Designing an antibody Fv against a bacterial cold shock protein

A lone tryptophan sits on a beta strand of the target, bacterial probable cold shock protein A. Nearby phenylalanines join it to form an aromatic surface, bordered by lysines and acidic residues. The binder is an antibody Fv made of a heavy variable domain (VH) and a light one (VL).

Target sequence: MAKGTVKWFNAEKGFGFIEPEDGSADVFVHYSEINGDGFRYLEEDQVVEFEVGGGAKGTQALNVRVIR

Starting design: VH: EVQLVQSGAEVKKPGESLKISCKGSGYTLDNIMIGWVRQMPGKGLEWMGLIVPQWDLTEYSPSFQGQVTISADKSITTAYLQWSSLKASDTAMYYCARNLNLSGLDDLSWGQGTLVTVSS VL: DIVMTQTPLSSPVTLGQPASISCRSSQSLQKRSGNRYLSWLQQRPGQPPRLLIYEASKRASGVPDRFSGSGAGTDFTLKISRVEAEDVGVYYCMQNLQSFVTFGGGTKVEIK

Predicted starting complex, target first:
Amino acid sequence: MAKGTVKWFNAEKGFGFIEPEDGSADVFVHYSEINGDGFRYLEEDQVVEFEVGGGAKGTQALNVRVIR
Amino acid sequence: EVQLVQSGAEVKKPGESLKISCKGSGYTLDNIMIGWVRQMPGKGLEWMGLIVPQWDLTEYSPSFQGQVTISADKSITTAYLQWSSLKASDTAMYYCARNLNLSGLDDLSWGQGTLVTVSS
Amino acid sequence: DIVMTQTPLSSPVTLGQPASISCRSSQSLQKRSGNRYLSWLQQRPGQPPRLLIYEASKRASGVPDRFSGSGAGTDFTLKISRVEAEDVGVYYCMQNLQSFVTFGGGTKVEIK
């Protein structure tokens, strides 16, 4: 599990980037990996937990959950 | 080594269509965005937009929304910039660049540029 | 959009002397993490741009140590400690905080 802050998210197109807290490279996030009660988008500066992994379409944030 | 090789210079007339290309090599598809930058003769750099090829997701600068189409063919690692009807004011150098919008990477790669000349 | 303002527009410099270029943004480029989303590019005559500095102060691979970046918030500086002939060109600051990239207007460095 990694933590990071949402850098930006385009809610209309359903994608954005997370800035990892460890200072590593920004990680792509697609809305399909956002977990929660009907929340399928992120907002700038939200703190999230996530896994970095490979999917069918390359490296991305997986199982993204807003923690604050 | 990451390389971005752009298609050759173009001389066109107003009203003609054009599609220029940016072929990449030496990189994986992970965390990749291809951006397009215009530089008008004697002027500075202008960001036009980007594509995330793996997801076919685009973002456009408001100044270029509706003026150009950005696309990609991920099977040949190539991004495209396209006009349906060129204007004389489209005369410029056009660069593609990898990962302009990312931080945490020191590897920002630029294509060599494609000069587009639109003259009546 | 974040507006990026560079000064000076032109910096004629004697070989071996320092040069200093300023970049000011209309909004802070620094997130709570401390990360600074400011880069410096060099464009030599007839060439595409290349990355010099990222995250305000980190030199890109292969960039000589005579180039240094500093600053925080809205005010950033690129310094060349001893200008060499190959440093002639136009320098741009660039913000990559937003989904849109914006560039400064450029500063021409030339040998006088």
């Amino acid at each position: 599990m990694a933590k990071g802050t949402v850098k930006w998210f385009n809610a209309e197109k359903g994608f954005g980037f997370i800035e990892p807290e460890d200072g590593s490279a920004d990680v792509f996030v697609h809305y399909s990996e956002i977990n929660g009660d009907g929340f399928r988008y992120l907002e700038e500066d939200q703190v999230v937990e996530f896994e970095v992994g490979g999917g069918a379409k390359g490296t991305q944030a997986l199982n993204v959950r807003v923690i604050r | 080594e990451v390389q971005l090789v752009q298609s050759g210079a173009e001389v066109k007339k107003p009203g003609e269509s054009l599609k220029i290309s940016c072929k990449g090599s030496g990189y994986t598809l992970d965390n990749i965005m291809i951006g397009w930058v215009r530089q008008m003769p004697g002027k500075g750099l202008e960001w036009m937009g980007l594509i995330v090829p793996q997801w076919d997701l685009t973002e456009y600068s408001p100044s270029f929304q509706g003026q150009v189409t950005i696309s990609a063919d991920k099977s040949i690692t190539t991004a495209y910039l396209q006009w349906s009807s060129l204007k004389a004011s489209d005369t410029a150098m056009y660069y593609c660049a990898r990962n302009l919008n990312l931080s945490g990477l020191d590897d920002l790669s630029w294509g060599q540029g494609t000069l587009v000349t639109v003259s009546s | 959009d974040i507006v990026m303002t560079q000064t000076p527009l032109s910096s004629p410099v004697t070989l071996g002397q320092p040069a200093s270029i300023s970049c000011r943004s209309s909004q802070s480029l620094q997130k709570r993490s401390g990360n600074r989303y400011l880069s410096w590019l060099q464009q030599r005559p007839g060439q595409p741009p290349r990355l010099l500095i990222y995250e305000a102060s980190k030199r890109a691979s292969g960039v000589p140590d005579r180039f240094s970046g500093s600053g925080a918030g809205t005010d950033f500086t690129l310094k060349i400690s001893r200008v060499e002939a190959e440093d002639v060109g136009v320098y741009y600051c660039m913000q990559n905080l937003q989904s849109f990239v914006t560039f400064g207007g450029g500063t021409k460095v030339e040998i006088k």

Nothing here is measured by experiment; the structures and binding effects are all computational predictions. Numbering runs sequentially along each chain, without an antibody numbering scheme. Binder residues carry the label VH or VL, and unlabelled residues belong to the target. Each trial is compared with the parent sequence, meaning the best design so far.

Trial 1. The change is E to R at position 59 of VH, in CDR-H2, where the glutamate hydrogen bonds to target N10. When it comes to this change, predicted binding gets worse, and the parent sequence stands. The variant cannot be placed reliably on the target, so its contacts are unknown. A longer, positive side chain may fit poorly beside N10 and the nearby K13.

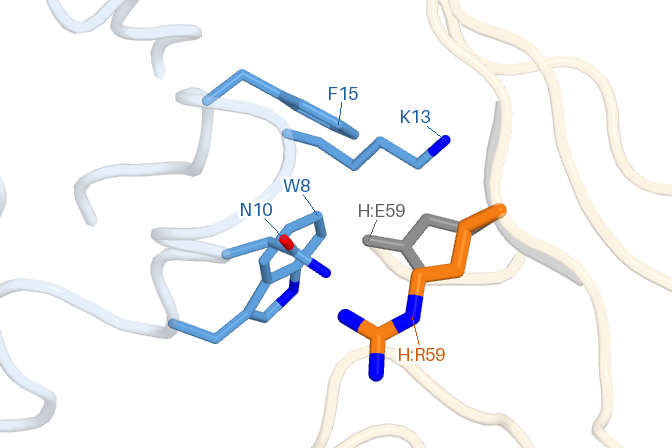
E to R at VH position 59 is shown near W8, N10, K13 and F15, with the old side chain gray, the new one orange and target residues blue. The close-ups each come from a single predicted structure, whose polar contacts are dashed; the text counts only contacts that most of the models share.

Trial 2. The change is T to Y at position 58 of VH, where both backbone and side chain hydrogen bond to K13. Versus the parent sequence, the variant is predicted to bind about equally well, and it is not kept. Tyrosine retains the backbone bond, while elsewhere VH E59 gains packing against N10 and VL R32 bonds to the D45 backbone. The threonine hydroxyl appears dispensable.

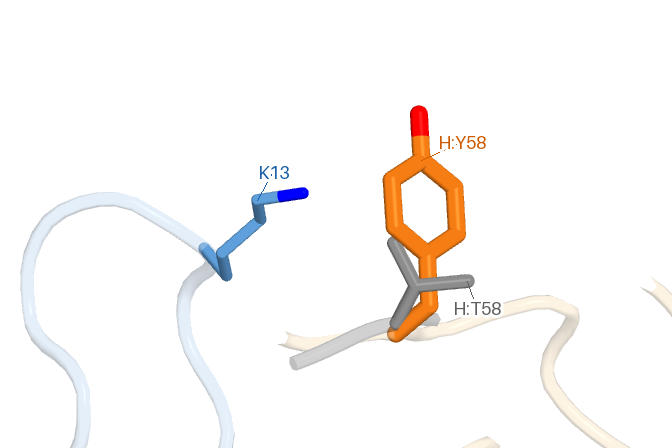
T to Y at VH position 58 is shown beside target K13.

Trial 3. Two VH changes come together: Q to E at position 54 and L to I at position 105. The glutamine lies against K57 and hydrogen bonds to its backbone, while the leucine, in CDR-H3, touches A25. The pair is classified as affinity-neutral in the predictions and is set aside. Both new side chains preserve the packing, but the bond to K57 disappears, as does one from VH D30 to T59. These bonds may add little here.

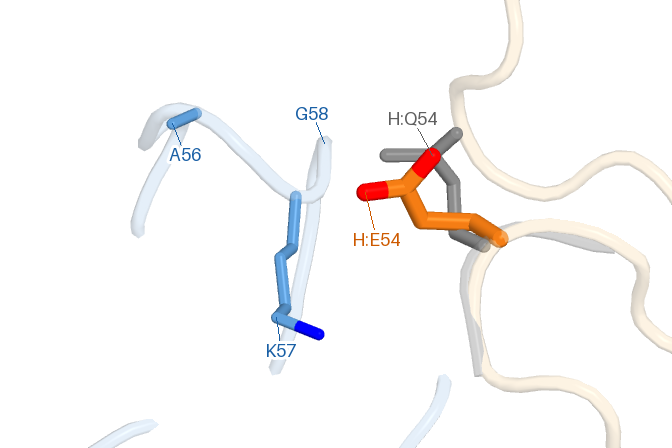
Q to E at VH position 54 is shown with target A56, K57 and G58.

Trial 4. The change is W to I at position 55 of VH, where the CDR-H2 tryptophan rests against F28, H30, K57 and Q60. It would seem that isoleucine leaves predicted affinity far lower, so the tryptophan stays. No dependable model of the complex emerges. A short, branched side chain probably cannot span the surface that the indole ring covers.

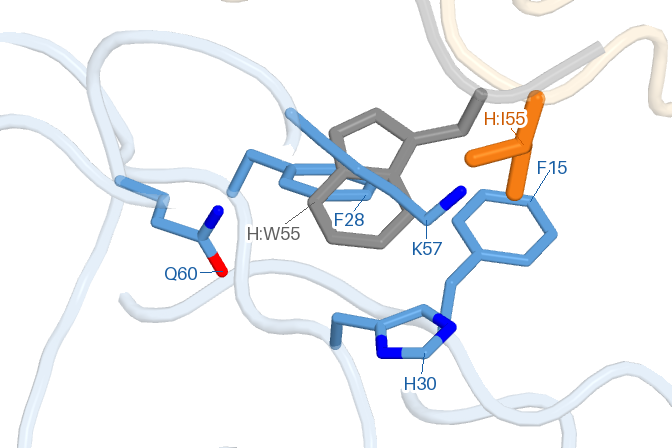
W to I at VH position 55 is shown with target F15, F28, H30, K57 and Q60.

Trial 5. The change is W to L at position 55 of VH, replacing the same ring against F28, H30, K57 and Q60. Introduced into the parent sequence, leucine produces a large loss in predicted binding and is discarded. The bound arrangement is again uncertain. Hydrophobicity alone seems insufficient, which suggests that the size and flatness of tryptophan matter.

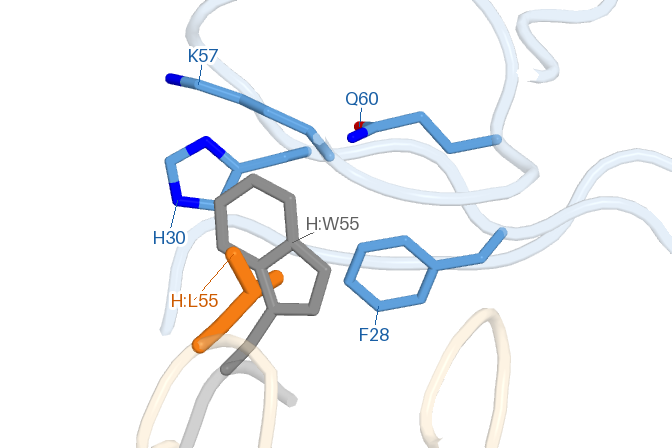
W to L at VH position 55 is shown with target F28, H30, K57 and Q60.

Trial 6. The changes are M to W at position 33 and E to W at position 59, both in VH. The methionine, in CDR-H1, touches F17, and the glutamate bonds to N10. With this pair, predicted binding stays about where it was, and neither is kept. VH W33 reaches F17 and F28, while VH W59 trades the N10 bond for packing against W8 and F15. New hydrogen bonds form elsewhere, but VH V52 loses touch with F28, so gains and losses may cancel.

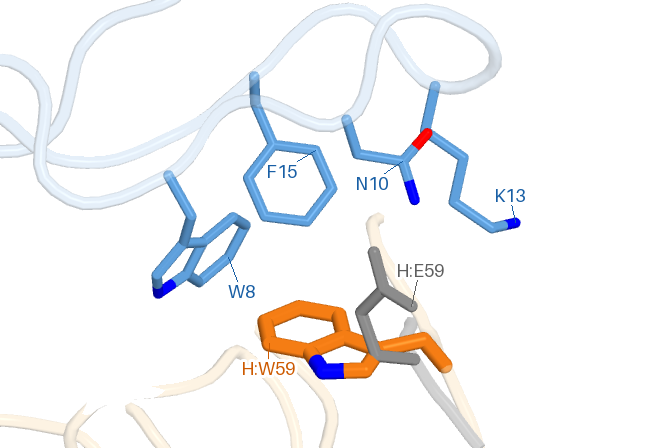
E to W at VH position 59 is shown with target W8, N10, K13 and F15.

Trial 7. The change is N to E at position 96 of VL, in CDR-L3, whose backbone hydrogen bonds to K7. Compared with the parent sequence, the variant is expected to bind about as well, and asparagine remains. The backbone bond survives, plausibly because it depends little on the side chain, and glutamate forms no salt bridge with K7. Added contacts from VH M33 and VH S103 bring no evident benefit.

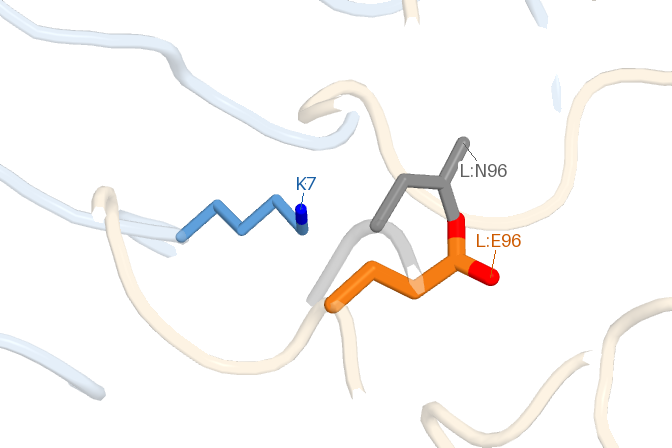
N to E at VL position 96 is shown beside target K7.

Trial 8. The change is S to H at position 99 of VL, where the CDR-L3 serine lies against W8. Its computed classification is affinity-enhancing, and the variant becomes the parent sequence. Histidine touches the same tryptophan. Its ring may suit W8 in this particular setting, but the unchanged contacts do not explain the gain.

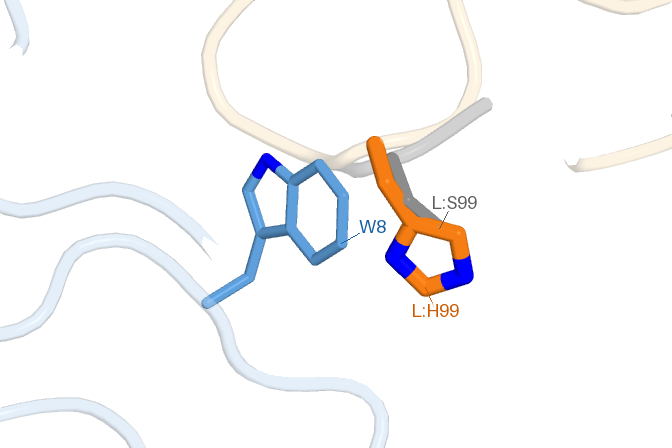
S to H at VL position 99 is shown beside target W8.

Trial 9. The change is D to G at position 30 of VH, in CDR-H1. The aspartate sits against G58 and T59 and hydrogen bonds to the backbone and side chain of T59. Glycine would seem to leave predicted affinity about where it was, and it is not adopted. Only a glancing contact with T59 remains. Polar bonds to this target loop may be worth little more than the bonds to water that replace them.

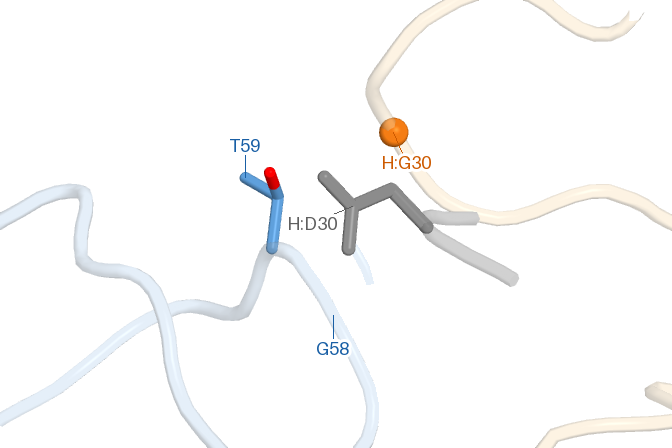
D to G at VH position 30 is shown with target G58 and T59.

Trial 10. The changes are N to D at position 31 and S to E at position 103, both in VH. The asparagine only brushes D26, F28 and T59, whereas the CDR-H3 serine hydrogen bonds to D26 through backbone and hydroxyl. Together they produce a loss in predicted binding and are dropped. VH D31 makes no lasting contact, and VH E103 keeps only the backbone bonds. Replacing a hydroxyl with a carboxylate beside acidic D26 is a likely cost, although the two changes cannot be separated.

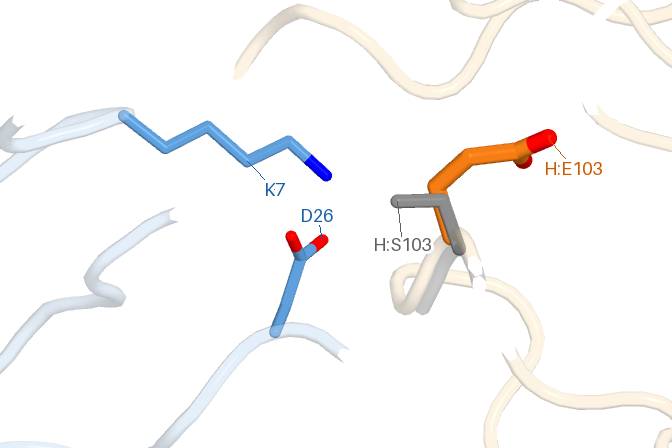
S to E at VH position 103 is shown with target K7 and D26.

Trial 11. The change is N to G at position 35 of VL, in CDR-L1, where the asparagine hydrogen bonds to E19. For this change, modelled binding stays much the same, and the parent sequence is retained. Glycine has no stable contact with the target, and the salt bridge from VL K31 to D45 also goes. Neither interaction appears essential.

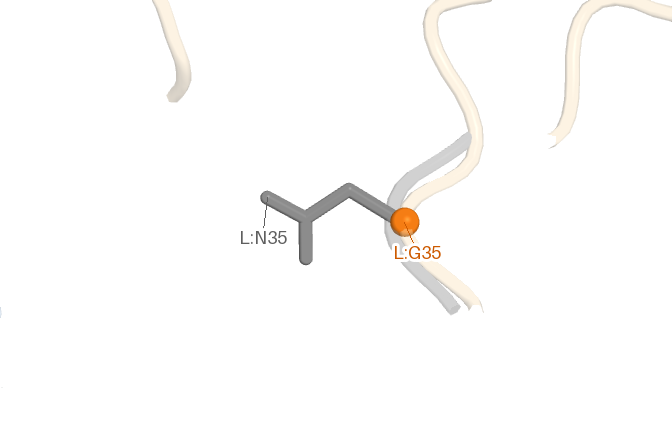
N to G at VL position 35 is shown with the old binder laid onto the new pose and no target residue near enough to draw.

Trial 12. The change is K to D at position 31 of VL, where the CDR-L1 lysine forms salt bridges with E44 and D45. Versus the parent sequence, the variant is predicted to bind worse, so lysine stays. The aspartate puts a negative charge close to D45. Repulsion in place of attraction probably outweighs the contacts that VH gains elsewhere.

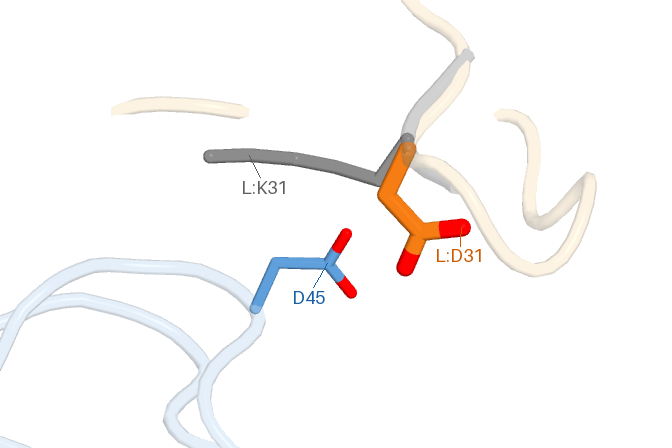
K to D at VL position 31 is shown near target D45, with the old binder laid onto the new pose.

Trial 13. The change is E to W at position 59 of VH, this time alone. In the current parent sequence, the glutamate bonds to N10 and touches F15. The prediction classes this mutant as affinity-reducing, and it is not kept. Tryptophan lies against W8, N10 and F15, but the N10 hydrogen bond is lost, along with the bond from the VH S103 side chain to D26. The added packing apparently fails to repay these losses. VH W33 may have compensated in trial 6, though that parent sequence also differs at VL position 99.

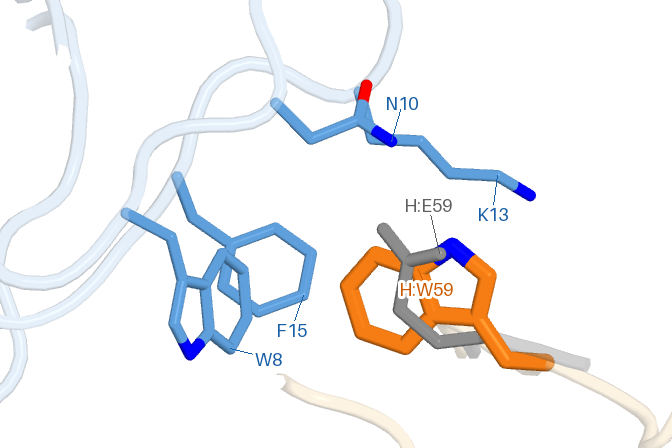
E to W at VH position 59 is shown among target W8, N10, K13 and F15.

Trial 14. The change is W to D at position 55 of VH, where the indole meets F28, H30, K57 and Q60. It would seem that aspartate leaves computed affinity far lower, and the parent sequence stands. No trustworthy pose is obtained. Any attraction to K57 presumably cannot replace the broad aromatic contact, which isoleucine and leucine also lack.

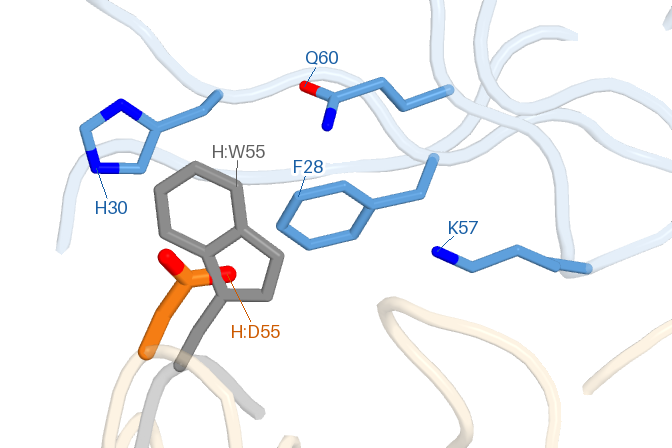
W to D at VH position 55 is shown with target F28, H30, K57 and Q60.

Trial 15. The changes are Q to N at position 54 of VH and L to Y at position 97 of VL. The glutamine now only rests against K57, and the CDR-L3 leucine grazes K7 and W8. Introduced into the parent sequence, the pair produces a gain in predicted binding, and both are carried forward. VH N54 keeps the packing and hydrogen bonds to the K57 backbone, while VL Y97 just skims K7 and E44. Elsewhere, VH N31 bonds to the F28 backbone, VH S103 meets E19, and the VL R32 backbone bonds to D45, which loses its salt bridge with VL K31. The benefit may come from a small resettling of the interface, and neither change can take sole credit.

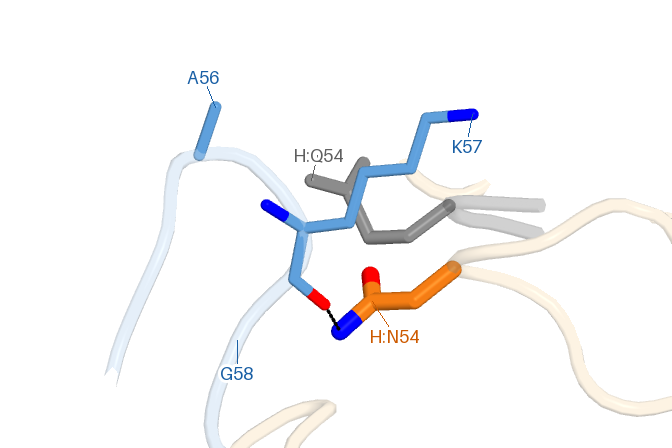
Q to N at VH position 54 is shown with target A56, K57 and G58.

Trial 16. The change is H to S at position 99 of VL, restoring the starting residue where histidine touches W8. When it comes to this reversal, predicted binding gets better, and the variant becomes the parent sequence. Serine still contacts W8, and VH L50 now packs against W8 and F15. VH E59 loses its contact with F15, and VL E55 is no longer close to the like charge of E19. Taken with trial 8, this suggests that the preferred residue depends on its surroundings, which now include VL Y97 in the same loop.

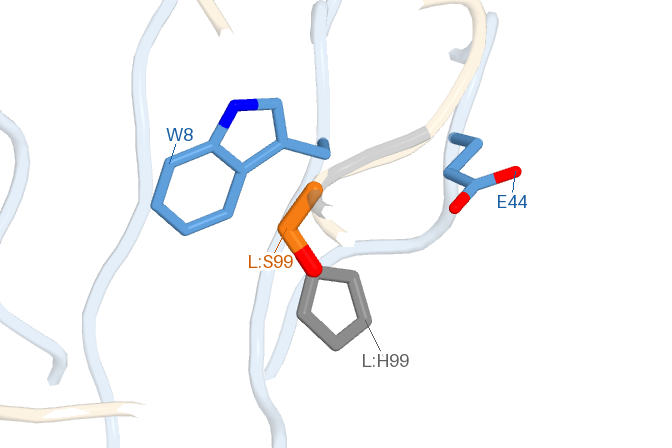
H to S at VL position 99 is shown with target W8 and E44.

Trial 17. The change is S to R at position 103 of VH, where serine touches E19 and bonds to D26 through backbone and hydroxyl. Against the parent sequence, the variant is predicted to bind worse, and serine is retained. Arginine forms salt bridges with E19 and D26, touches G23 and bonds to the backbones of P20 and S24. However, VH L50 parts from W8, and VL K31 and VL R32 lose their packing against D45. A long side chain here may disturb the wider fit, which is also compatible with trial 10.

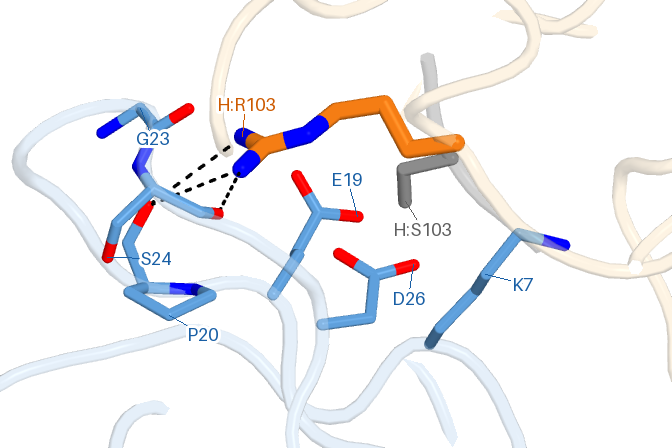
S to R at VH position 103 is shown with target K7, E19, P20, G23, S24 and D26.

The best design overall comes from trial 16 and is predicted to bind far better than the start. It differs from the start only by Q to N at position 54 of VH and L to Y at position 97 of VL, and its interface is modelled with confidence.

Final design: VH: EVQLVQSGAEVKKPGESLKISCKGSGYTLDNIMIGWVRQMPGKGLEWMGLIVPNWDLTEYSPSFQGQVTISADKSITTAYLQWSSLKASDTAMYYCARNLNLSGLDDLSWGQGTLVTVSS VL: DIVMTQTPLSSPVTLGQPASISCRSSQSLQKRSGNRYLSWLQQRPGQPPRLLIYEASKRASGVPDRFSGSGAGTDFTLKISRVEAEDVGVYYCMQNYQSFVTFGGGTKVEIK

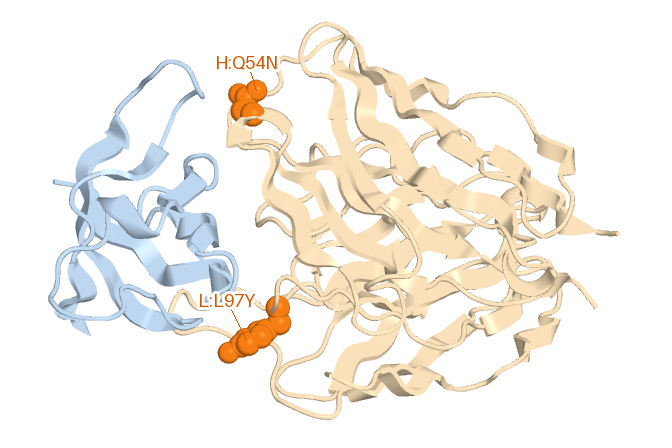
The whole final complex is shown with the target pale blue, the binder pale orange and the side chains that differ from the start as orange spheres.

The predictions favor a binder that covers the target's aromatic surface and complements its polar border. The clearest preference is for tryptophan at VH position 55, against F28, H30, K57 and Q60. In the final model, hydrophobic VH M33, VH L50, VH V52, VH L57 and VH L102 together cover W8, F15, F17 and F28. Around them, the predictions favor glutamate at VH position 59 for N10, a small hydrogen-bonding serine at VH position 103 for D26, and lysine at VL position 31 near E44 and D45. VH N54 and VL Y97 are favored as a pair, and alongside them serine is preferred to histidine at VL position 99.

VH positions 30 and 58 and VL positions 35 and 96 tolerate the replacements tried. The changes to avoid, according to the predictions, are smaller nonaromatic residues at VH position 55, charge reversal at VH position 59 or VL position 31, tryptophan on its own at VH position 59, and long charged side chains at VH position 103, even when they add local contacts.